The starting design is a 72-residue minibinder that lays its strands and loops against a mostly loop-built surface of 2-keto-4-pentenoate hydratase from Ferrovibrio. All structures and binding effects here are computed, with nothing measured in an assay.

Target: MTQIAAIIDQLLAARRGGLLLQPTEDLSGFDAVYAIQSGVMAKLGEVGGWKVGRWDAGSPLFYAPISADLIRPAPDTRQPEECRLRGAELEVAFRIDAKLPSPGSHDFLPALAACVTPMAVFEIVDSRLADPKSASKLWNLADVQLNAGLVCGTPLEMSWQPEDFSHPQVQLTADGADVVAGPAMLNTSTPFGMLADLVRSCGAHCGGVQPGQIVTTGSFTGLRFFAKGTQLTGCIANLPPVSVSFAA

Starting binder: MKRYIWADDDDDQDQGLIFDDDGTDPLYNATLTRDDDDDATTATATLTDVDTNETREATATYDGDGWYVDLD

Predicted structure:
């Protein structure tokens, strides 16, 4: 069994409640990472969405597919077997409503804005690795950058501009108490900028970005973990609020 | 027992997760309260038990590799 094939099998086993993967050696680079993502998604089924980001301004763009069966409308409750770590991040996502413009077109950015609809989402965070704190960046990216799904708020039903989400007011509450409140921005780009970068870069990886999929673009709240029984509510600018609970 | 506070590669330096002895399961969410002294190597950590939501306080120490708490 090849190294990559064995890693894929272990990640799938962890998703089914089996042993978590213990990394034993470094991954050779992004080609290995994306081969692992592709192999896992080939067994999970339809891609429903994507996450995209950069570790810092000098880093290559990274991305990971999200299985369609892990993308759910708010309100939603996540069970312990669905998410061991109970991590959540509040983000802007975009639903792809129509055929994407060609990245090489001179009207790419306005055409892209015309074919997507923004929404607030919770990205659910978990790990299929036994010791995620010690794992390298490439290992966590191979594990689809700690993604365990999305809980989606109602898509915005009014006009919008990309700038509306560059420095939005955000609020995250846990059981009614403020966790984050105030203006926020992403570290290396804007939500629309991250969407554009994904469309330019993803290519045919896991079938590429397609109409009907949802792209989440980075946390306004940072990575946070919550106790069993916690109910979260998130608000970003004029987007409809989004909620998720972790079961007791 | 020395337990490091884990956060991912985002800039959320005041928030993190403390794992069990094996490094596998979460025990606490940790929030650091620091003063404005950039050279400080101690801070107050508010630890929230991930299963019960009960809180406790501990002293966090920075040792060059990260912030940690000492839990018995």
């Amino acid at each position: 069994m090849t190294q990559i094939a064995a890693i894929i099998d272990q990640l799938l086993a962890a998703r089914r409640g089996g042993l978590l993967l213990q990394p034993t050696e470094d991954l050779s680079g992004f080609d290995a990472v994306y081969a692992i993502q592709s192999g896992v998604m080939a067994k999970l089924g339809e891609v429903g969405g994507w996450k995209v980001g950069r570790w810092d301004a000098g880093s290559p763009l990274f991305y990971a597919p999200i299985s369609a069966d892990l993308i759910r409308p708010a309100p939603d409750t996540r069970q312990p077997e669905e998410c061991r770590l109970r991590g959540a991040e509040l983000e802007v996502a975009f639903r792809i409503d129509a055929k994407l413009p060609s990245p090489g077109s001179h009207d790419f950015l306005p055409a892209l804005a015309a074919c997507v609809t923004p929404m607030a989402v919770f990205e659910i965070v978990d790990s299929r690795l036994a010791d995620p704190k010690s794992a390298s960046k490439l290992w966590n990216l191979a594990d689809v950058q700690l993604n365990a799904g999305l809980v989606c708020g109602t898509p915005l039903e009014m006009s919008w501009q990309p700038e509306d989400f560059s420095h939005p007011q955000v609020q995250l509450t846990a059981d009614g108490a403020d966790v984050v409140a105030g203006p926020a921005m992403l570290n290396t780009s804007t939500p629309f900028g991250m969407l554009a970068d994904l469309v330019r870069s993803c290519g045919a990886h896991c079938g590429g970005v397609q109409p009907g999929q949802i792209v989440t673009t980075g946390s306004f709240t940072g990575l946070r973990f919550f106790a069993k029984g916690t109910q979260l509510t998130g608000c970003i600018a004029n987007l409809p609020p989004v909620s998720v609970s972790f079961a007791a | 027992m020395k337990r490091y506070i884990w956060a991912d590669d985002d800039d959320d330096q005041d928030q993190g997760l403390i794992f069990d002895d094996d490094g596998t399961d979460p025990l606490y969410n940790a929030t650091l309260t620091r003063d404005d002294d950039d050279d400080a190597t101690t801070a107050t950590a508010t630890l929230t038990d991930v299963d019960t939501n009960e809180t406790r306080e501990a002293t966090a120490t920075y040792d060059g590799d990260g912030w940690y708490v000492d839990l018995d």

Binder Trp6, Leu17, Phe19 and Pro26 cover a patch formed by target Leu85, Pro132, Lys133, Leu146 and Phe225. Binder Asn29 hydrogen-bonds to that phenylalanine's backbone, while binder Asp25 and Asp51 form salt bridges with target Arg84 and Arg86, respectively. Each variant mutates the baseline, meaning the best binder so far, and only improvements carry forward.

## Variant 1: Y4R

Y4R leaves predicted affinity about the same. Neither tyrosine nor arginine makes steady contact with the target from this first-strand position.

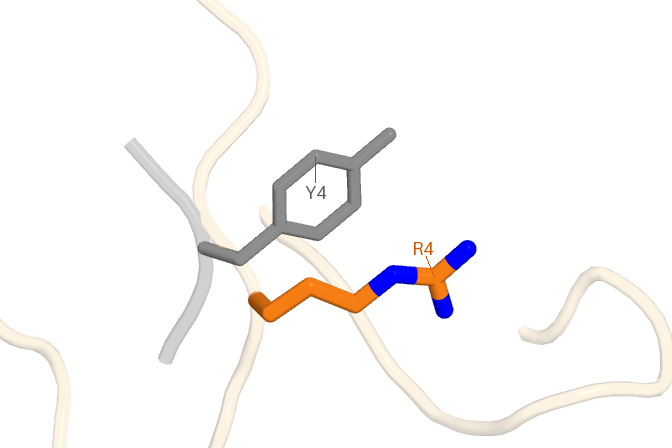
Y4R, with the old side chain gray and the new one orange; target residues, blue in other close-ups, are too distant to appear. Throughout, dashed lines are the polar contacts of just the one model drawn; the text follows the consensus of the predictions, so the two can differ.

## Variant 2: D51F

D51F is predicted to destabilize the complex. Phenylalanine cannot replace the salt bridge to target Arg86, but the variant cannot be placed reliably, so the cause is uncertain.

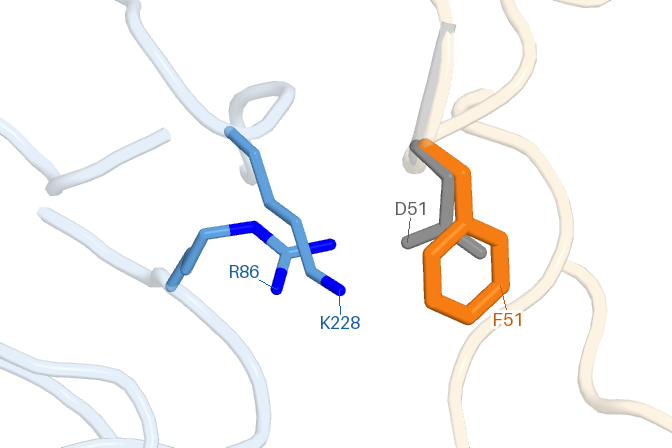
D51F laid onto the baseline pose, beside target Arg86 and Lys228.

## Variant 3: D11V

With D11V, predicted binding is essentially unchanged. Both side chains only graze target Asn187, so a hydrophobic residue in this loop finds no new packing.

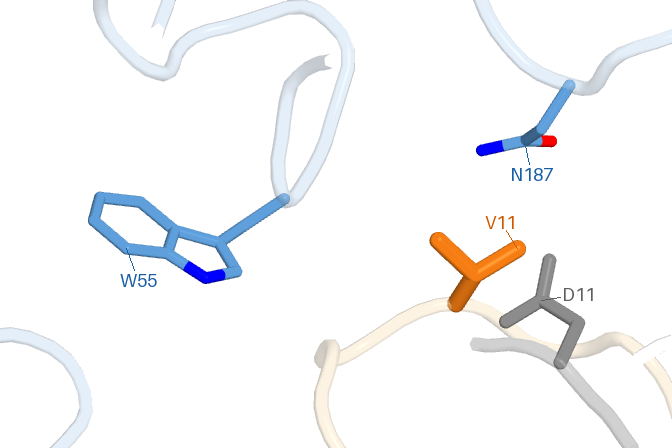
D11V near target Trp55 and Asn187.

## Variant 4: D25E

D25E is expected to bind about as well as the baseline. The longer acid loses the salt bridge to target Arg84, and binder Phe19 slips off target Pro132, suggesting neither contact is essential here.

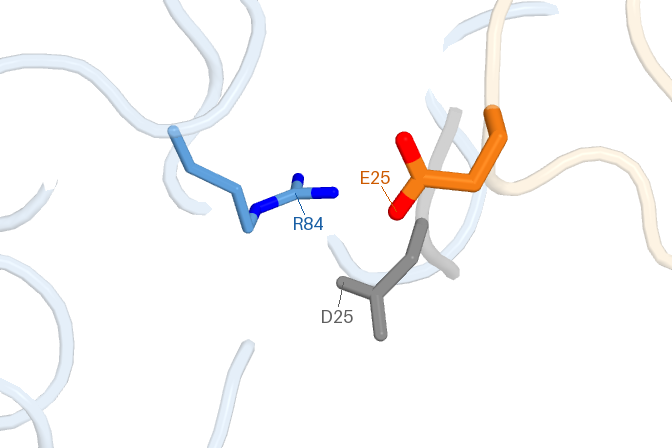
D25E beside target Arg84.

## Variant 5: W6R+D8S+D12N

Predicted affinity holds steady with W6R+D8S+D12N. Binder Arg6 gives up tryptophan's packing and puts a positive charge near target Lys133, while binder Ser8 removes an acid from beside target Glu89. These effects may cancel. Binder Asn12 makes no lasting contact.

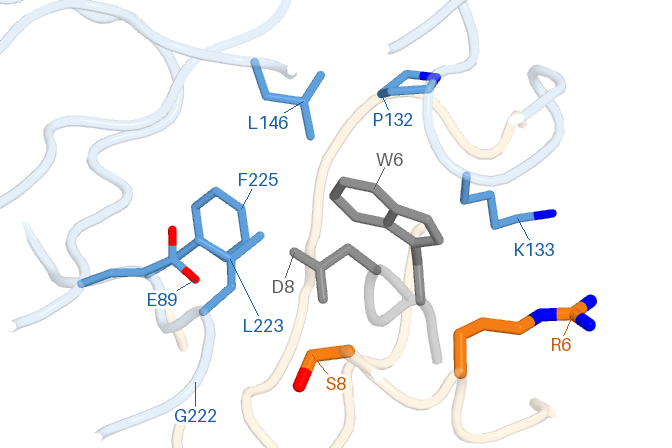
W6R and D8S among target Glu89, Pro132, Lys133, Leu146 and Phe225.

## Variant 6: L17F+P26K+N29Y

L17F+P26K+N29Y is predicted to bind more weakly. The original residues all rest against target Leu85 or Phe225, and larger ones may crowd that patch. With no dependable pose, none can be singled out.

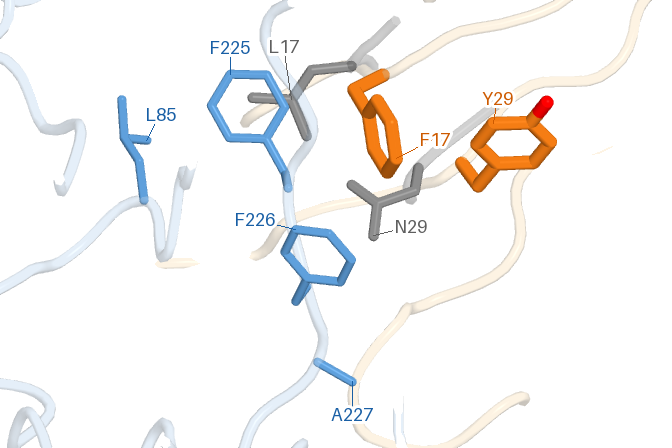
L17F and N29Y with target Leu85, Phe225, Phe226 and Ala227.

## Variant 7: D51E

D51E is predicted to boost binding and becomes the baseline. The salt bridge to target Arg86 persists, and binder Asp11 now packs against target Asp56. Glutamate's extra reach may suit the bridge, though the contacts do not clearly explain the gain.

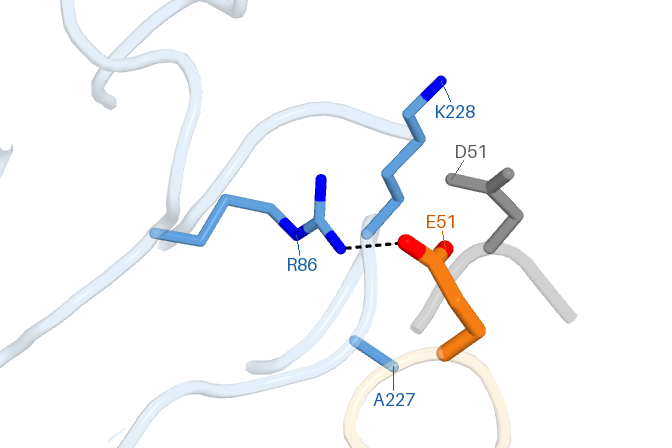
D51E beside target Arg86, Ala227 and Lys228.

## Variant 8: D11N+T31D

Predicted affinity rises sharply with D11N+T31D, and both mutations are kept. Binder Asn11 retains its packing, drops a negative charge next to target Asp56 and hydrogen-bonds to the backbone of target Trp55. Binder Asp31 turns a marginal contact with target Arg224 into a salt bridge, while binder Gln15 loses its hydrogen bond to that arginine. Both mutations improve charge matching, so either could drive the gain.

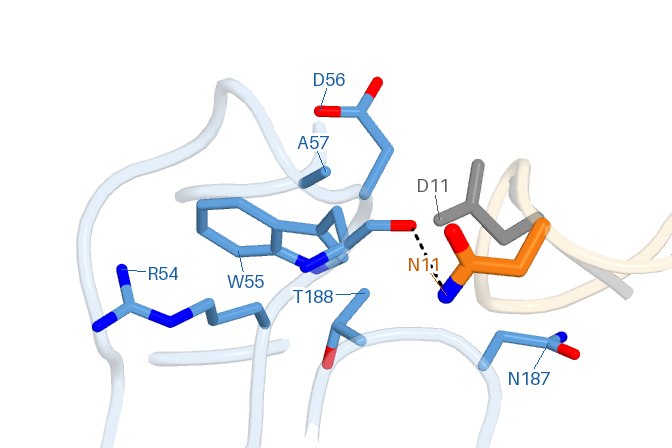
D11N among target Trp55, Asp56 and Asn187.

## Variant 9: D22E+D25E+N29Y

D22E+D25E+N29Y is expected to be a weaker binder. Binder Glu22 stays peripheral, and Glu25 loses the bridge to target Arg84. Binder Tyr29 trades the hydrogen bond to target Phe225's backbone for bonds to target Arg86 and Phe226, and the pose shifts. Since D25E alone was tolerated earlier, tyrosine is a plausible culprit despite its added packing.

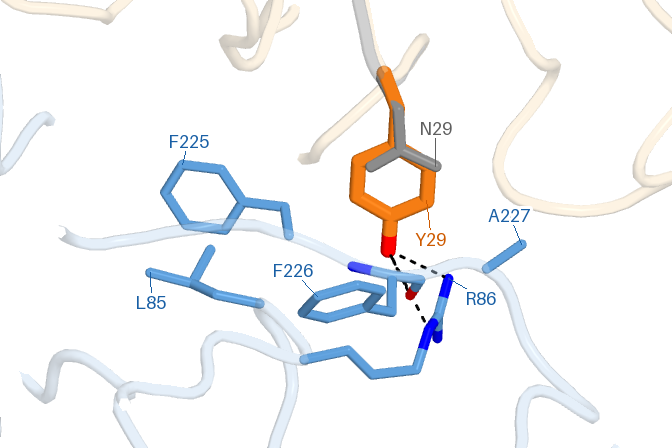
N29Y near target Arg86, Phe225 and Phe226, with the old binder laid onto the new pose.

## Variant 10: E51Q

E51Q makes little difference to predicted binding. Glutamine only brushes target Arg86 and Ala227, so the lost salt bridge appears dispensable when a similarly sized polar residue remains.

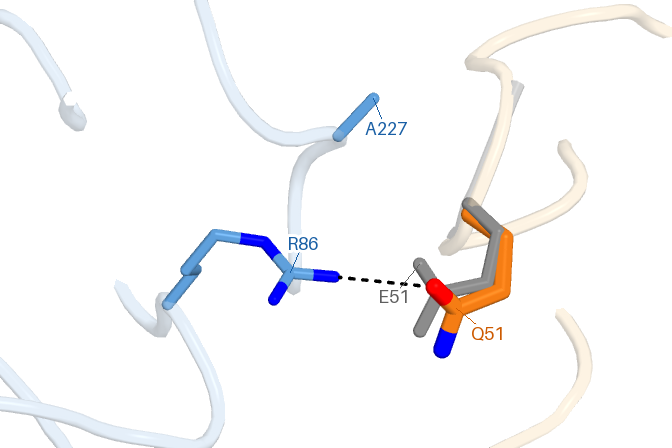
E51Q beside target Arg86 and Ala227.

## Variant 11: Q15T

Q15T is predicted to diminish binding. Glutamine lies against target Gly222 and Arg224 and hydrogen-bonds to the backbone of Leu223 between them. The shorter threonine hardly reaches this loop, which probably explains the loss.

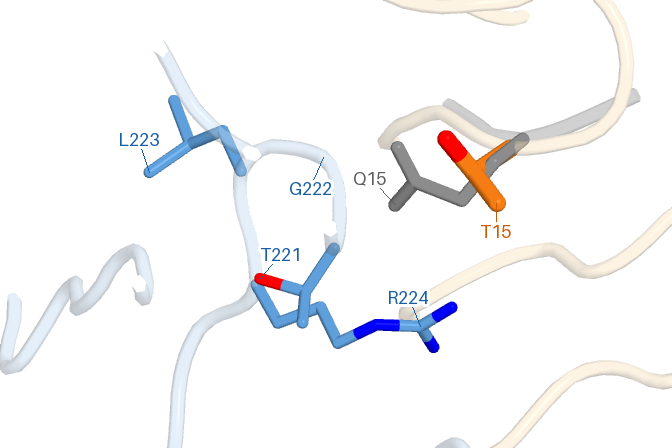
Q15T facing target Thr221 through Arg224.

## Variant 12: W6F+N11D+Q15W

Predicted affinity falls steeply with W6F+N11D+Q15W. Binder Phe6 and Trp15 still pack, but lose hydrogen bonds to the backbones of target Lys133 and Leu223. Binder Asp11 gains a salt bridge to target Lys137 yet returns an acid beside target Asp56. Lost bonds and repulsion may both contribute.

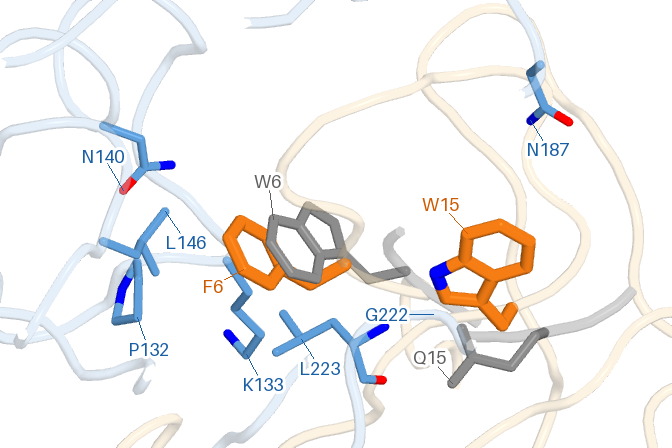
W6F and Q15W with target Pro132, Lys133, Leu146, Gly222 and Leu223.

## Variant 13: D10P

D10P has no clear effect on the complex's predicted stability. Proline gives up a backbone hydrogen bond with target Trp55 and a salt bridge with target Lys137. Relief of repulsion from target Asp56 may compensate.

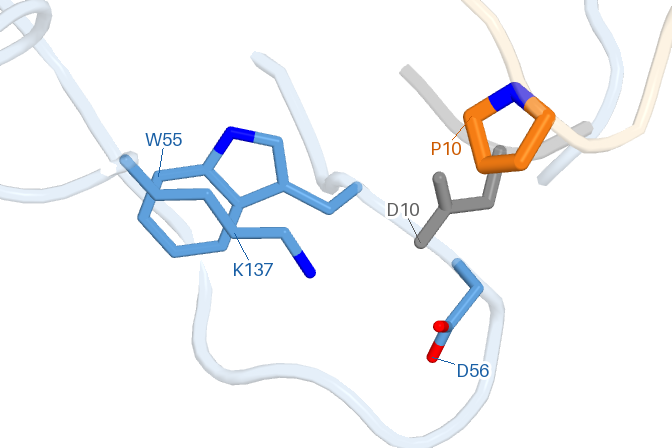
D10P near target Trp55, Asp56 and Lys137.

## Variant 14: F19V+D25G+E51K

F19V+D25G+E51K is predicted to bind far more weakly. Binder Val19 no longer reaches target Pro132, and the bridges to target Arg84 and Arg86 both vanish. Losses tolerated separately may add up, and lysine is probably a poor neighbour for arginine.

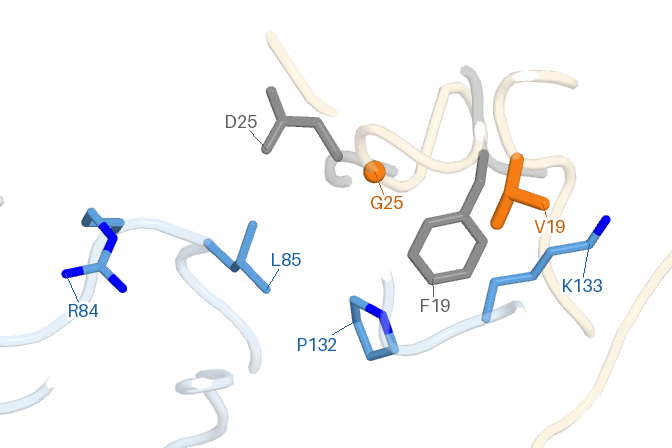
F19V and D25G with target Arg84, Leu85, Pro132 and Lys133.

## Variant 15: D8F+Q15V+F19W

D8F+Q15V+F19W is predicted to stabilize the complex, and all three carry forward. In a shifted pose, binder Phe8 replaces an acid near target Glu89 with a ring against target Asn140, Gln145 and Leu146. Binder Trp19 extends its position's packing to target Leu85. Binder Val15 still packs but loses the hydrogen bond to target Leu223, so the aromatics may be offsetting a cost there.

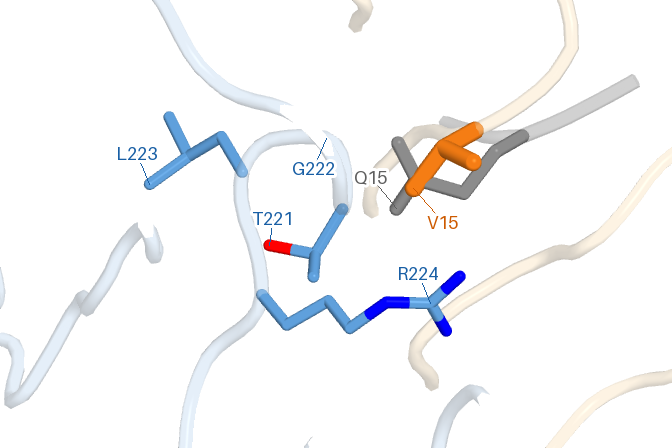
Q15V facing target Thr221 through Arg224.

## Variant 16: D12E

Predicted affinity stays level with D12E. Either acid merely skims target Asn187, and a few contacts lost nearby, including binder Phe8 against target Asn140, seem to cost little.

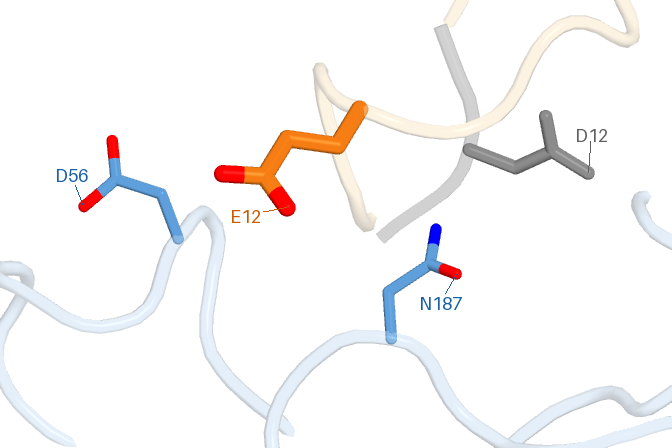
D12E near target Asp56 and Asn187, with the old binder laid onto the new pose.

## Variant 17: L17T

L17T is expected to be a stronger binder and becomes the baseline. Like leucine, threonine rests on target Phe225. Binder Trp19 now reaches that ring too, and binder Asp25 regains its bridge to target Arg84. The smaller side chain may let its neighbours settle closer.

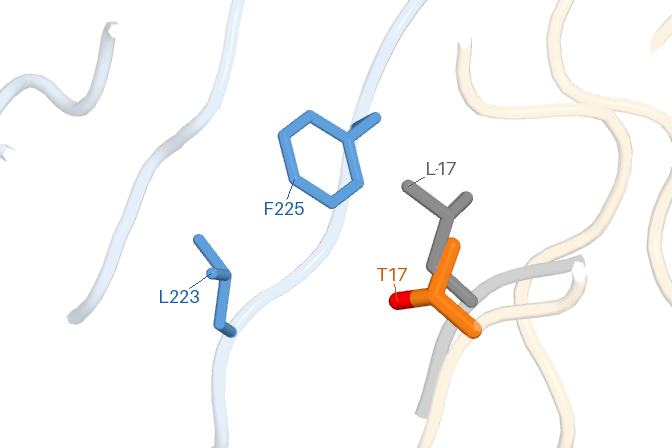
L17T beside target Leu223 and Phe225.

## Variant 18: N29D

N29D is predicted to diminish binding. Aspartate keeps both the packing against target Arg224 and the hydrogen bond to target Phe225's backbone, so the contacts leave this unexplained. Partly burying a charge is one possible cost.

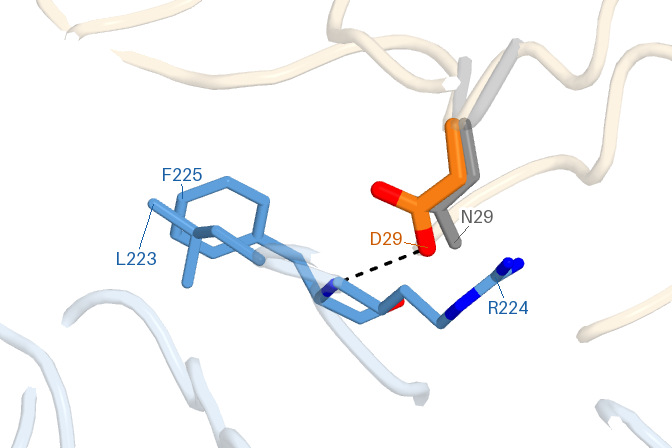
N29D beside target Leu223, Arg224 and Phe225.

## The best design and what the target favors

The best design carries D8F+D11N+Q15V+L17T+F19W+T31D+D51E and is predicted to bind far more tightly than the start, with a confidently modelled interface.

Final binder: MKRYIWAFDDNDQDVGTIWDDDGTDPLYNADLTRDDDDDATTATATLTDVETNETREATATYDGDGWYVDLD

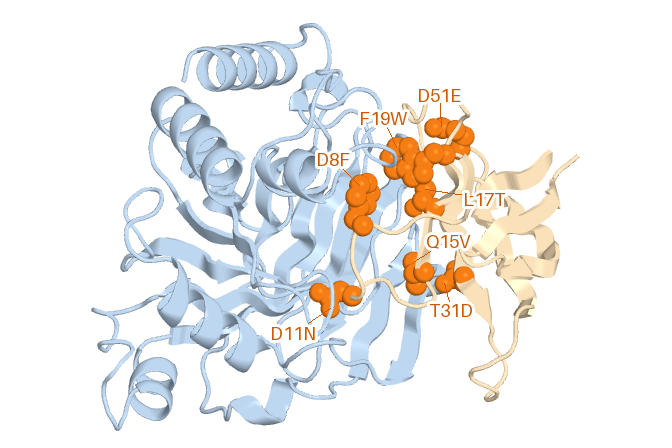
The final complex, with the target pale blue, the binder pale orange and mutated side chains as orange spheres.

The predictions favor aromatic packing across target Leu85, Pro132, Lys133, Leu146 and Phe225, supplied by binder Trp6, Phe8 and Trp19, with a small Thr17 alongside. Against the target loop from Gly222 to Phe225, they favor binder Asn29, an acid at 31, and glutamine or valine at 15. Near target Asp56, they favor a neutral hydrogen-bonding residue at binder position 11. The choices at 8, 11, 15, 19 and 31 arrived in combinations, so their individual value is uncertain.

Facing target Arg84 and Arg86, binder Asp25 and Glu51 fit well, although either bridge can be spared. The predictions argue against phenylalanine at 51, threonine at 15 and aspartate at 29. Less directly, they discourage tyrosine at 29, tryptophan at 15, and shrinking residue 19 while removing both arginine-facing acids at 25 and 51.